Varying a minibinder against a complex I assembly factor

The target was NADH dehydrogenase [ubiquinone] 1 alpha subcomplex assembly factor 3, from Alphaproteobacteria. Its binding site combined a helix, neighboring strands and their loops. The binder was a 78-residue miniprotein that faced this surface with two helices.

Target sequence: MSLDITPQVPASRQIVRAYGDGGFNISGVQHEGSVFVFLEETRAWSGEITLDALEPVIHLINKPEILIIGCGSTFELPDEALRAALKAHGIALEWMDTAAACRTYNVLALEERSVAAALVAVV

Starting binder: MSKKEIAKELAKKDANDIFEKEIAPDIDGDYELEVDIDDNGVATINFKTKDKGDFRPMLSLLKLLLELDFKKFLKALQ

Computed backbone of the complex, before any changes:
């Protein structure tokens, strides 16, 4: 019997495989536009970075401990009022450009961390 | 070693492992990384490199992970 030393990750684990051209390839499925990436599913998102638009993350029964926001092709300063509001809901915000966010989300998801990403689509 | 000290060492090991796996390959040249976390659960990351890249997002992530992992390890050891 061979020993399998590869870490176990569920087949449904959402992993960003590619980004650009206005969308994302998430675990082999092409998505157009901005997305929320949860560990087990991916949902469409307007790309608007506001507390109201982030409601689907905030009101999950199994809320993530960490939300990665990919804010587009160029870095913008984080909205500290948004950070405080998410913290009040028990969500730590990490803010970065979309390319960095895809990489960061994948690291956390493969490490089986409690994470979600909100990814603004880029071209 | 106390439960806090064990939790700190476990959290620091995980932070160093993630850095070595995910950040270090992208660094051009030598670097120094020191991570620490105090008894109040406040992490500090000291990172030095001549590489002109922007590592701030990943360093912010390391700080967050170190603080979260310390709490989790300490709770698990109670």
């Amino acid at each position: 019997m061979s020993l399998d030393i590869t870490p176990q990750v569920p087949a449904s684990r959402q992993i960003v495989r590619a980004y650009g051209d206005g969308g994302f390839n998430i675990s082999g499925v092409q998505h157009e536009g901005s997305v929320f990436v949860f560990l087990e599913e991916t949902r469409a998102w307007s790309g608007e970075i506001t507390l109201d638009a982030l409601e689907p993350v905030i009101h999950l029964i199994n809320k993530p401990e960490i939300l990665i926001i990919g804010c587009g092709s160029t870095f913008e300063l984080p909205d500290e009022a948004l950070r405080a509001a998410l913290k009040a809901h028990g969500i730590a915000l990490e803010w970065m450009d979309t390319a960095a966010a895809c990489r960061t989300y994948n690291v956390l998801a493969l490490e089986e961390r409690s994470v979600a990403a909100a990814l603004v689509a880029v071209v | 070693m106390s439960k806090k000290e064990i939790a700190k060492e476990l959290a620091k090991k995980d932070a160093n492992d993630i850095f070595e796996k995910e950040i270090a390959p992208d660094i051009d040249g030598d670097y120094e990384l020191e991570v620490d976390i105090d008894d109040n659960g406040v992490a500090t990351i000291n990172f030095k490199t001549k590489d002109k890249g922007d590592f701030r997002p990943m360093l912010s992530l390391l700080k967050l992970l170190l603080e979260l992992d310390f709490k989790k390890f300490l709770k698990a050891l109670q």

The site offered nonpolar side chains, including I66, A92, M96, V107 and L108, bordered by the charges of E65, E94, R103, E111 and R113. Each mutant was built from and compared with the working design, the best binder up to that point. All structures and effects on binding here came from a computer model's assessment of the interface, and none was measured.

The first mutant, L61N+L68I, changed two leucines on the binder's second helix. L61 had rested against target T104 and L108, and L68 against target I66. The result was a predicted loss, and the binder could no longer be placed reliably. Putting a polar amide on a largely nonpolar surface was a plausible cause, although the altered branching at 68 may also have mattered.

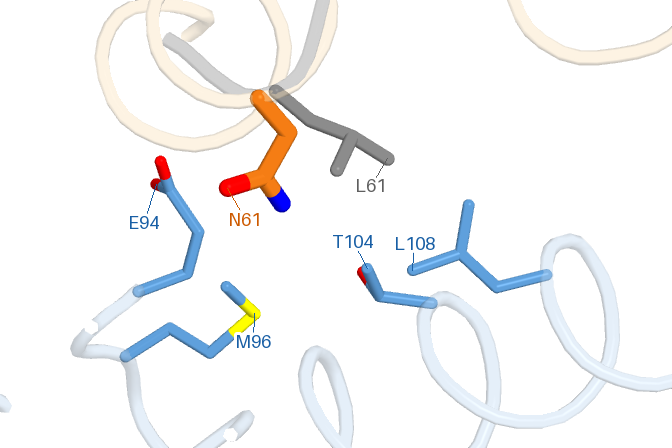
L61N laid onto the earlier pose, with the old side chain gray, the new one orange and target E94, M96, T104 and L108 blue. Only one of the repeated predictions is pictured each time, with dashes for its possible hydrogen bonds; the text follows the consensus of the predictions, so the two can differ.

L61M+L64K paired methionine at 61 with a lysine in place of L64, which had touched target I66, A92 and E94. It came out behind in the prediction, with no dependable binding geometry. Lysine might in principle pair with E94, but burying its charge beside I66 and A92 could cost more than that would return. The methionine's share was unknown.

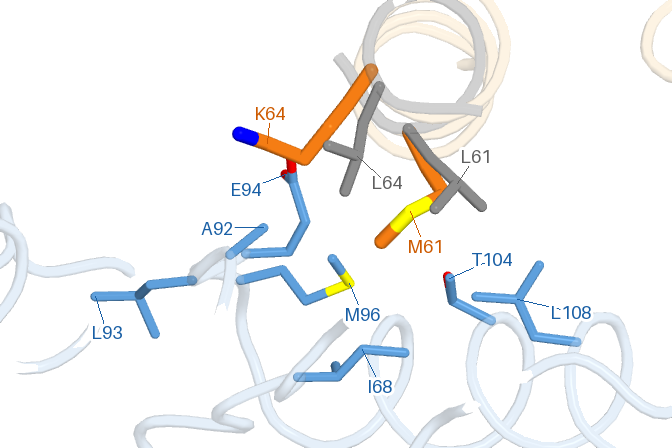
L61M+L64K near target A92, E94, T104 and L108.

Further along that helix, D69E+K72H altered two salt bridges, from binder D69 to target R113 and from binder K72 to target E65. The pair was expected to reduce affinity and left the docking uncertain. Glutamate keeps the charge but carries it further out, while histidine is shorter than lysine and mostly neutral, so either bridge could have suffered.

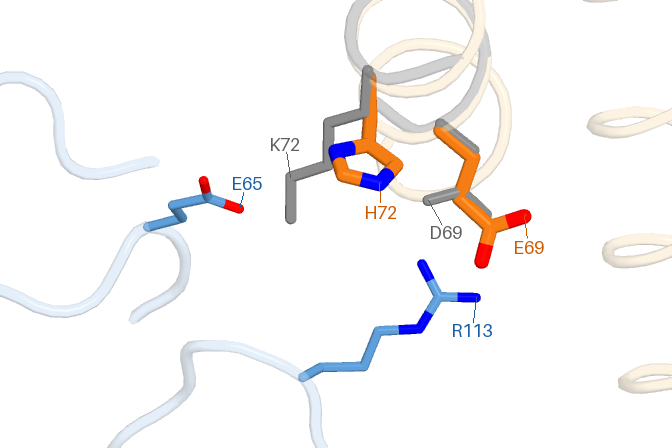
D69E+K72H laid onto the earlier pose, with target E65 and R113.

In I18F+S60E, binder I18 on the first helix had only grazed target V107 and R113, while S60 had hydrogen-bonded to target E94. Predicted binding was about the same, so neither mutation was kept. The binder sat differently, however, with F18 against target I5 and E60 against target R103. The tie therefore said little about how either residue suited the original arrangement.

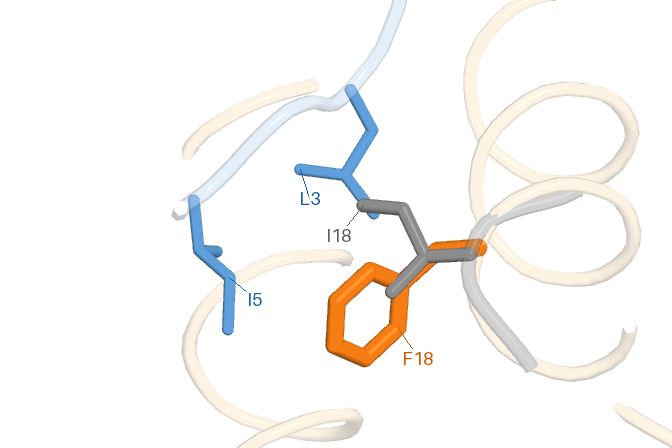
I18F near target L3 and I5, with the old binder laid onto the new pose.

I37M+L66F changed a residue in the binder's first strand and another in its second helix, neither in regular contact with the target. This mutant was expected to hurt binding, and its placement was unreliable. The contacts did not explain why, though the binder's own packing may have been disturbed.

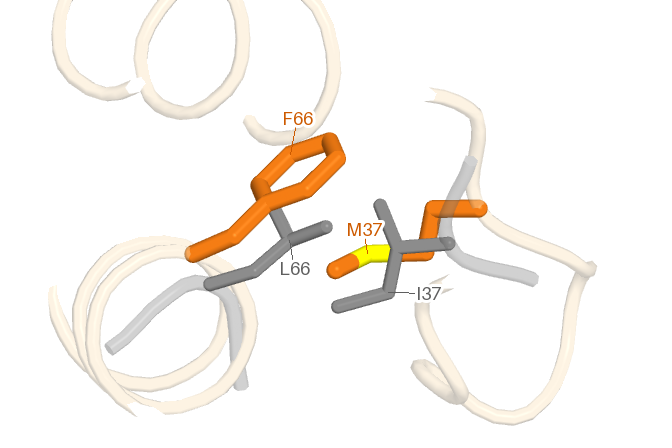
I37M+L66F, with no target residue close enough to draw.

L64F alone put an aromatic ring where the binder's leucine had met target I66, A92 and E94. It was a predicted loss, with no well-defined complex. Being nonpolar was apparently not enough here, and the larger, rigid ring may have fitted the space poorly.

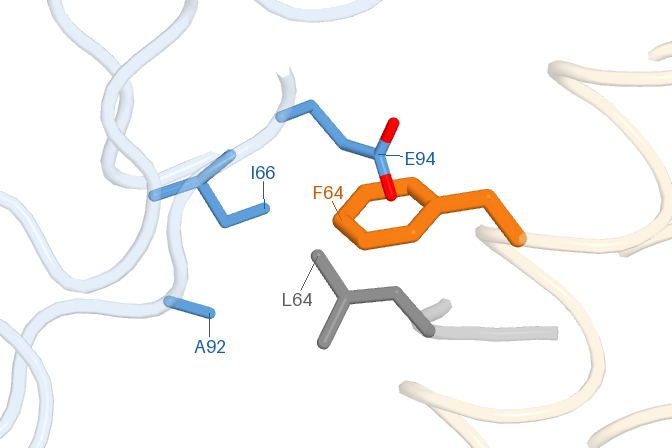
L64F beside target I66, A92 and E94.

E22K+L61S reversed the charge of binder E22, which had leaned on target V107, and shortened the leucine facing target T104 and L108. The mutant came out behind in the prediction and found no convincing position. Serine probably gave up useful nonpolar contact, but its effect could not be separated from the lysine's.

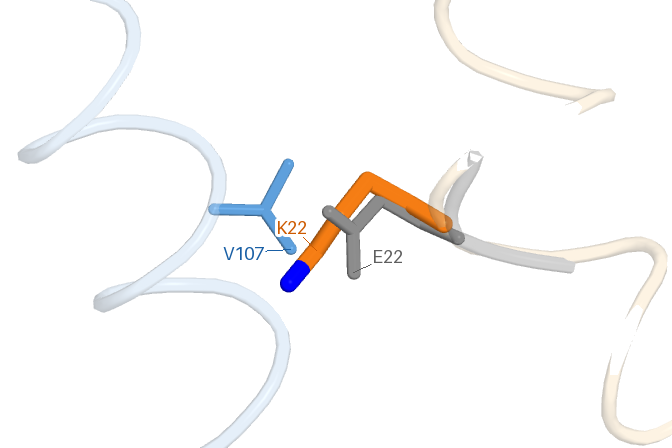
E22K laid onto the earlier pose, next to target V107.

E22H, still made from the starting binder, replaced only that glutamate beside target V107. It brought a large predicted gain and became the working design. H22 lay against target V107, L110 and E111, hydrogen-bonded to E111 and made a backbone hydrogen bond with target R103. Histidine probably suited this border because its ring can both cover nonpolar surface and donate a hydrogen bond. The swap also removed a negative charge near E111.

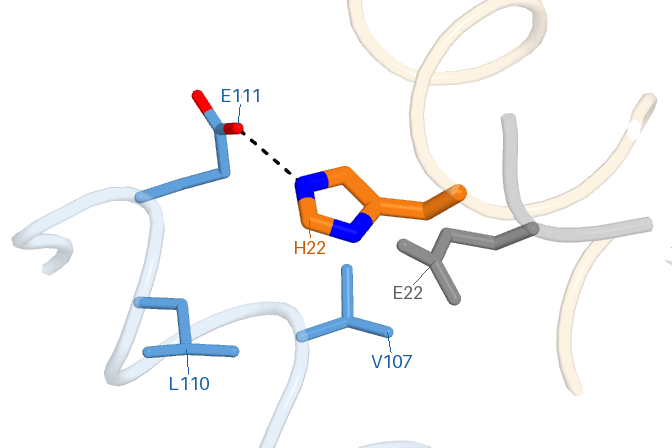
E22H with target V107, L110 and E111.

S60K+L61R introduced two positive charges where the binder had hydrogen-bonded to target E94 and touched target T104 and L108. It was expected to reduce affinity sharply, and no trustworthy arrangement emerged. Any attraction to E94 may have been outweighed by forcing a long, charged arginine into the middle of the interface.

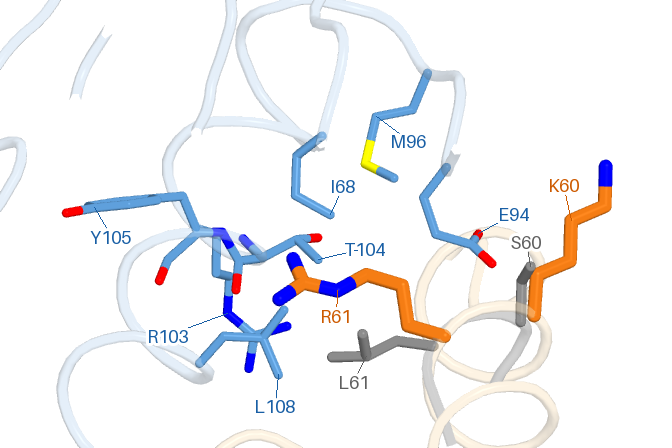
S60K+L61R laid onto the earlier pose, near target E94, M96, R103, T104 and L108.

In the working design, binder I18 now rested on target E111, and I18N exchanged it for a polar residue of similar size. The predicted loss was large. N18 only brushed target E111 and R113, suggesting that the isoleucine's nonpolar bulk had been useful. Asparagine is also a poor helix former, which may have added to the cost.

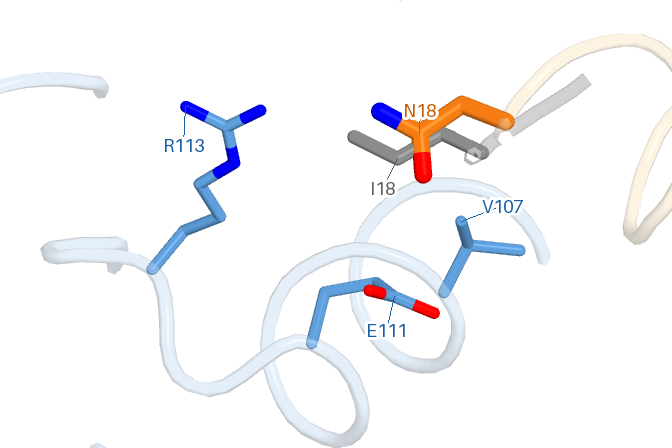
I18N near target V107, E111 and R113.

D26I+D69L replaced two binder aspartates with nonpolar residues. D26 had formed a salt bridge with target R103, and D69 with target R113. The mutant came out far behind in the prediction, without a reliable binding mode. Neither replacement could balance an arginine's charge, a likely explanation, although the cost of each was not resolved.

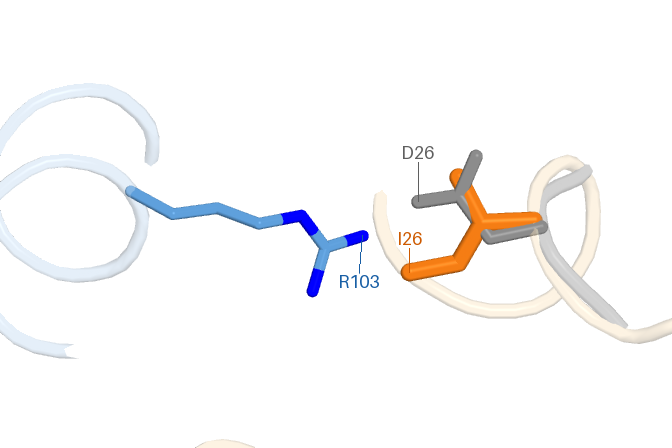
D26I laid onto the earlier pose, beside target R103.

D14E+D17R changed two aspartates on the binder's first helix that had made no lasting target contact. The pair was expected to enhance affinity and was carried forward. E14 formed a salt bridge with target R113, and R17 formed one with target E111. The longer side chains seemed to reach partners that the aspartates could not, enough to offset E14 sitting near the like-charged E111 and binder I18 losing its contact there. Neither mutation could be credited alone.

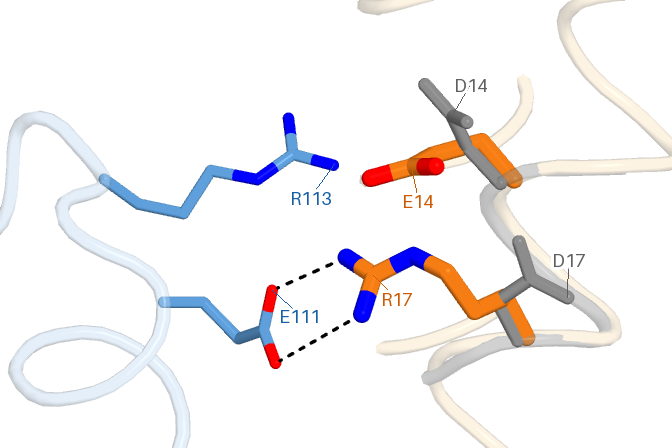
D14E+D17R with target E111 and R113.

K3I+L61V combined a change at binder K3, which had no consistent target contact, with a smaller nonpolar residue facing target T104 and L108. It came out ahead in the prediction and became the working design. I3 remained uninvolved in the interface, while V61 kept both contacts and added target E94. Binder I18 also regained its contact with target E111. The compact valine may have let the helices settle more snugly.

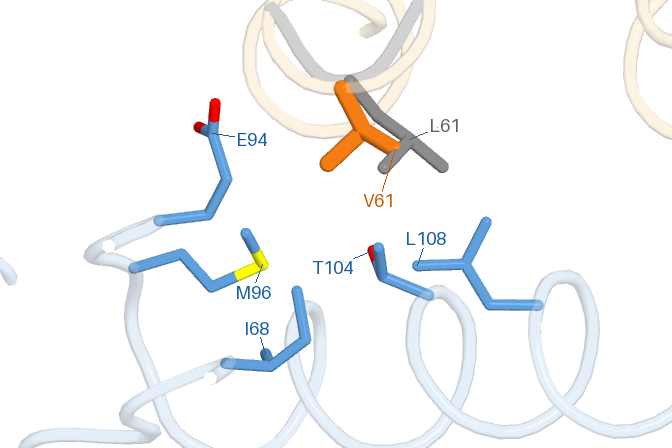
L61V among target I68, E94, M96, T104 and L108.

D26Y+S60Y placed tyrosines at the binder's salt bridge to target R103 and its hydrogen bond to target E94. This was expected to hurt binding greatly. Neither tyrosine engaged the target consistently, so two polar interactions were lost with nothing in their place. The bulky rings probably could not reproduce the geometry of the short side chains.

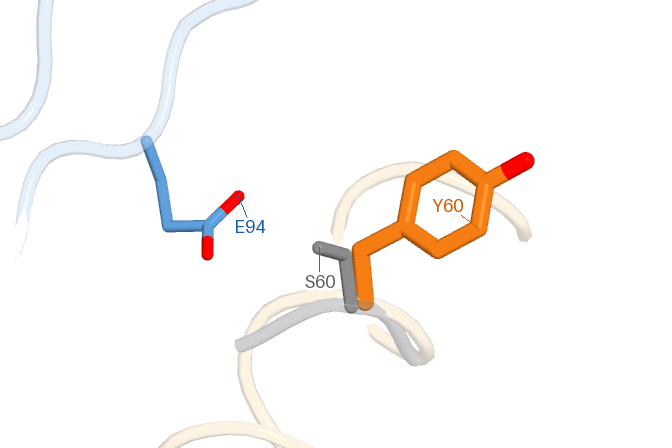
S60Y beside target E94.

E14V+K72R changed binder E14, which had bridged to target R113 near E111, and binder K72, which had bridged to target E65 near R113. The prediction was essentially level, and the working design stayed as it was. V14 scarcely reached R113, while R72 kept both the bridge and the like-charged neighbor. The E14 bridge thus looked dispensable in this pairing, perhaps because removing it also relieved repulsion from E111.

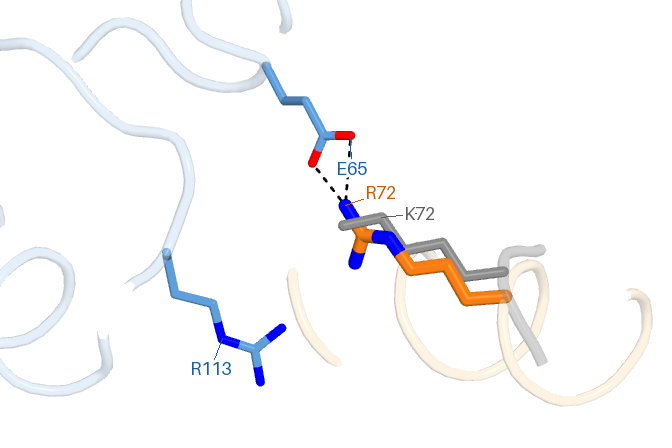
K72R with target E65 and R113.

P57I+L65E altered the binder's second helix, where P57 had touched target M96 and A100, and L65 had touched target L108 and R113. A large predicted loss followed, and the complex was poorly defined. Glutamate may have paid heavily for burial against L108 despite the nearby arginine, and removing proline could have changed the local backbone shape.

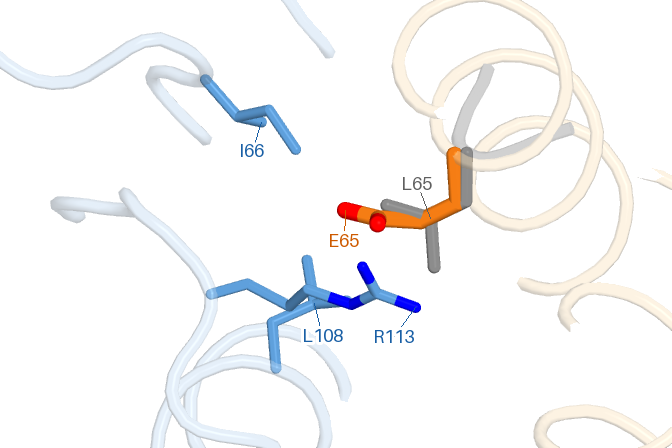
L65E near target I66, L108 and R113.

V61L restored the binder's original leucine where valine had contacted target E94, T104 and L108, leaving I3 in place. It came out behind in the prediction and was not kept. Leucine retained T104 and L108 but lost E94. This single change showed that the prediction preferred valine itself, probably for its closer fit.

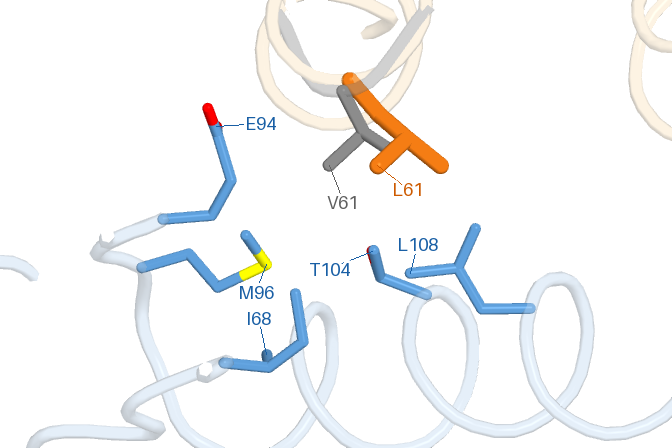
V61L among target I68, E94, M96, T104 and L108.

The best design overall carried K3I+D14E+D17R+E22H+L61V. It came out far ahead of the start in the prediction, with a confidently modelled interface.

Final binder: MSIKEIAKELAKKEANRIFEKHIAPDIDGDYELEVDIDDNGVATINFKTKDKGDFRPMLSVLKLLLELDFKKFLKALQ

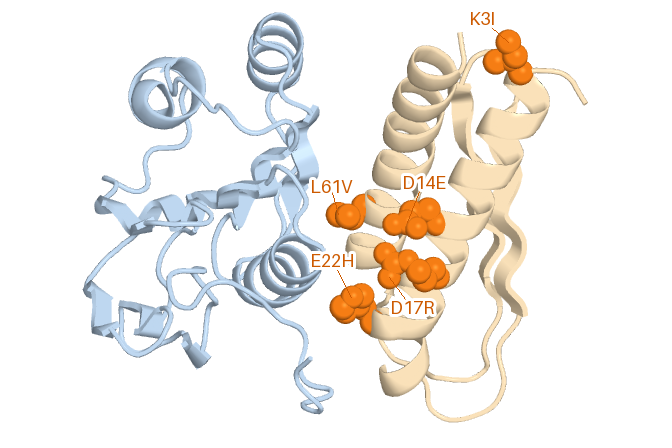
The final complex, with the target pale blue, the binder pale orange and side chains that differ from the start as orange spheres.

For this target, the predictions favored a closely fitted nonpolar face on the binder's second helix. It placed a compact valine at 61 against target T104 and L108, and leucines at 64, 65 and 68 across target I66, A92 and L108. Binder P57 covered target M96 and A100, and binder M58, never varied, lay on target R103, T104 and V107. On the first helix, the clearest preferences were histidine at 22, against target V107 and E111, and a nonpolar isoleucine over asparagine at 18.

Around that center, the favored design matched polar partners: binder D26 and D69 with target R103 and R113, binder R17 and K21 with target E111, a small serine at 60 with target E94, and a positive residue at 72 with target E65. The predictions argued against polar or charged residues in the nonpolar face, phenylalanine at 64, and trading short polar contacts for bulky uncharged groups, although most of these warnings rested on paired mutations.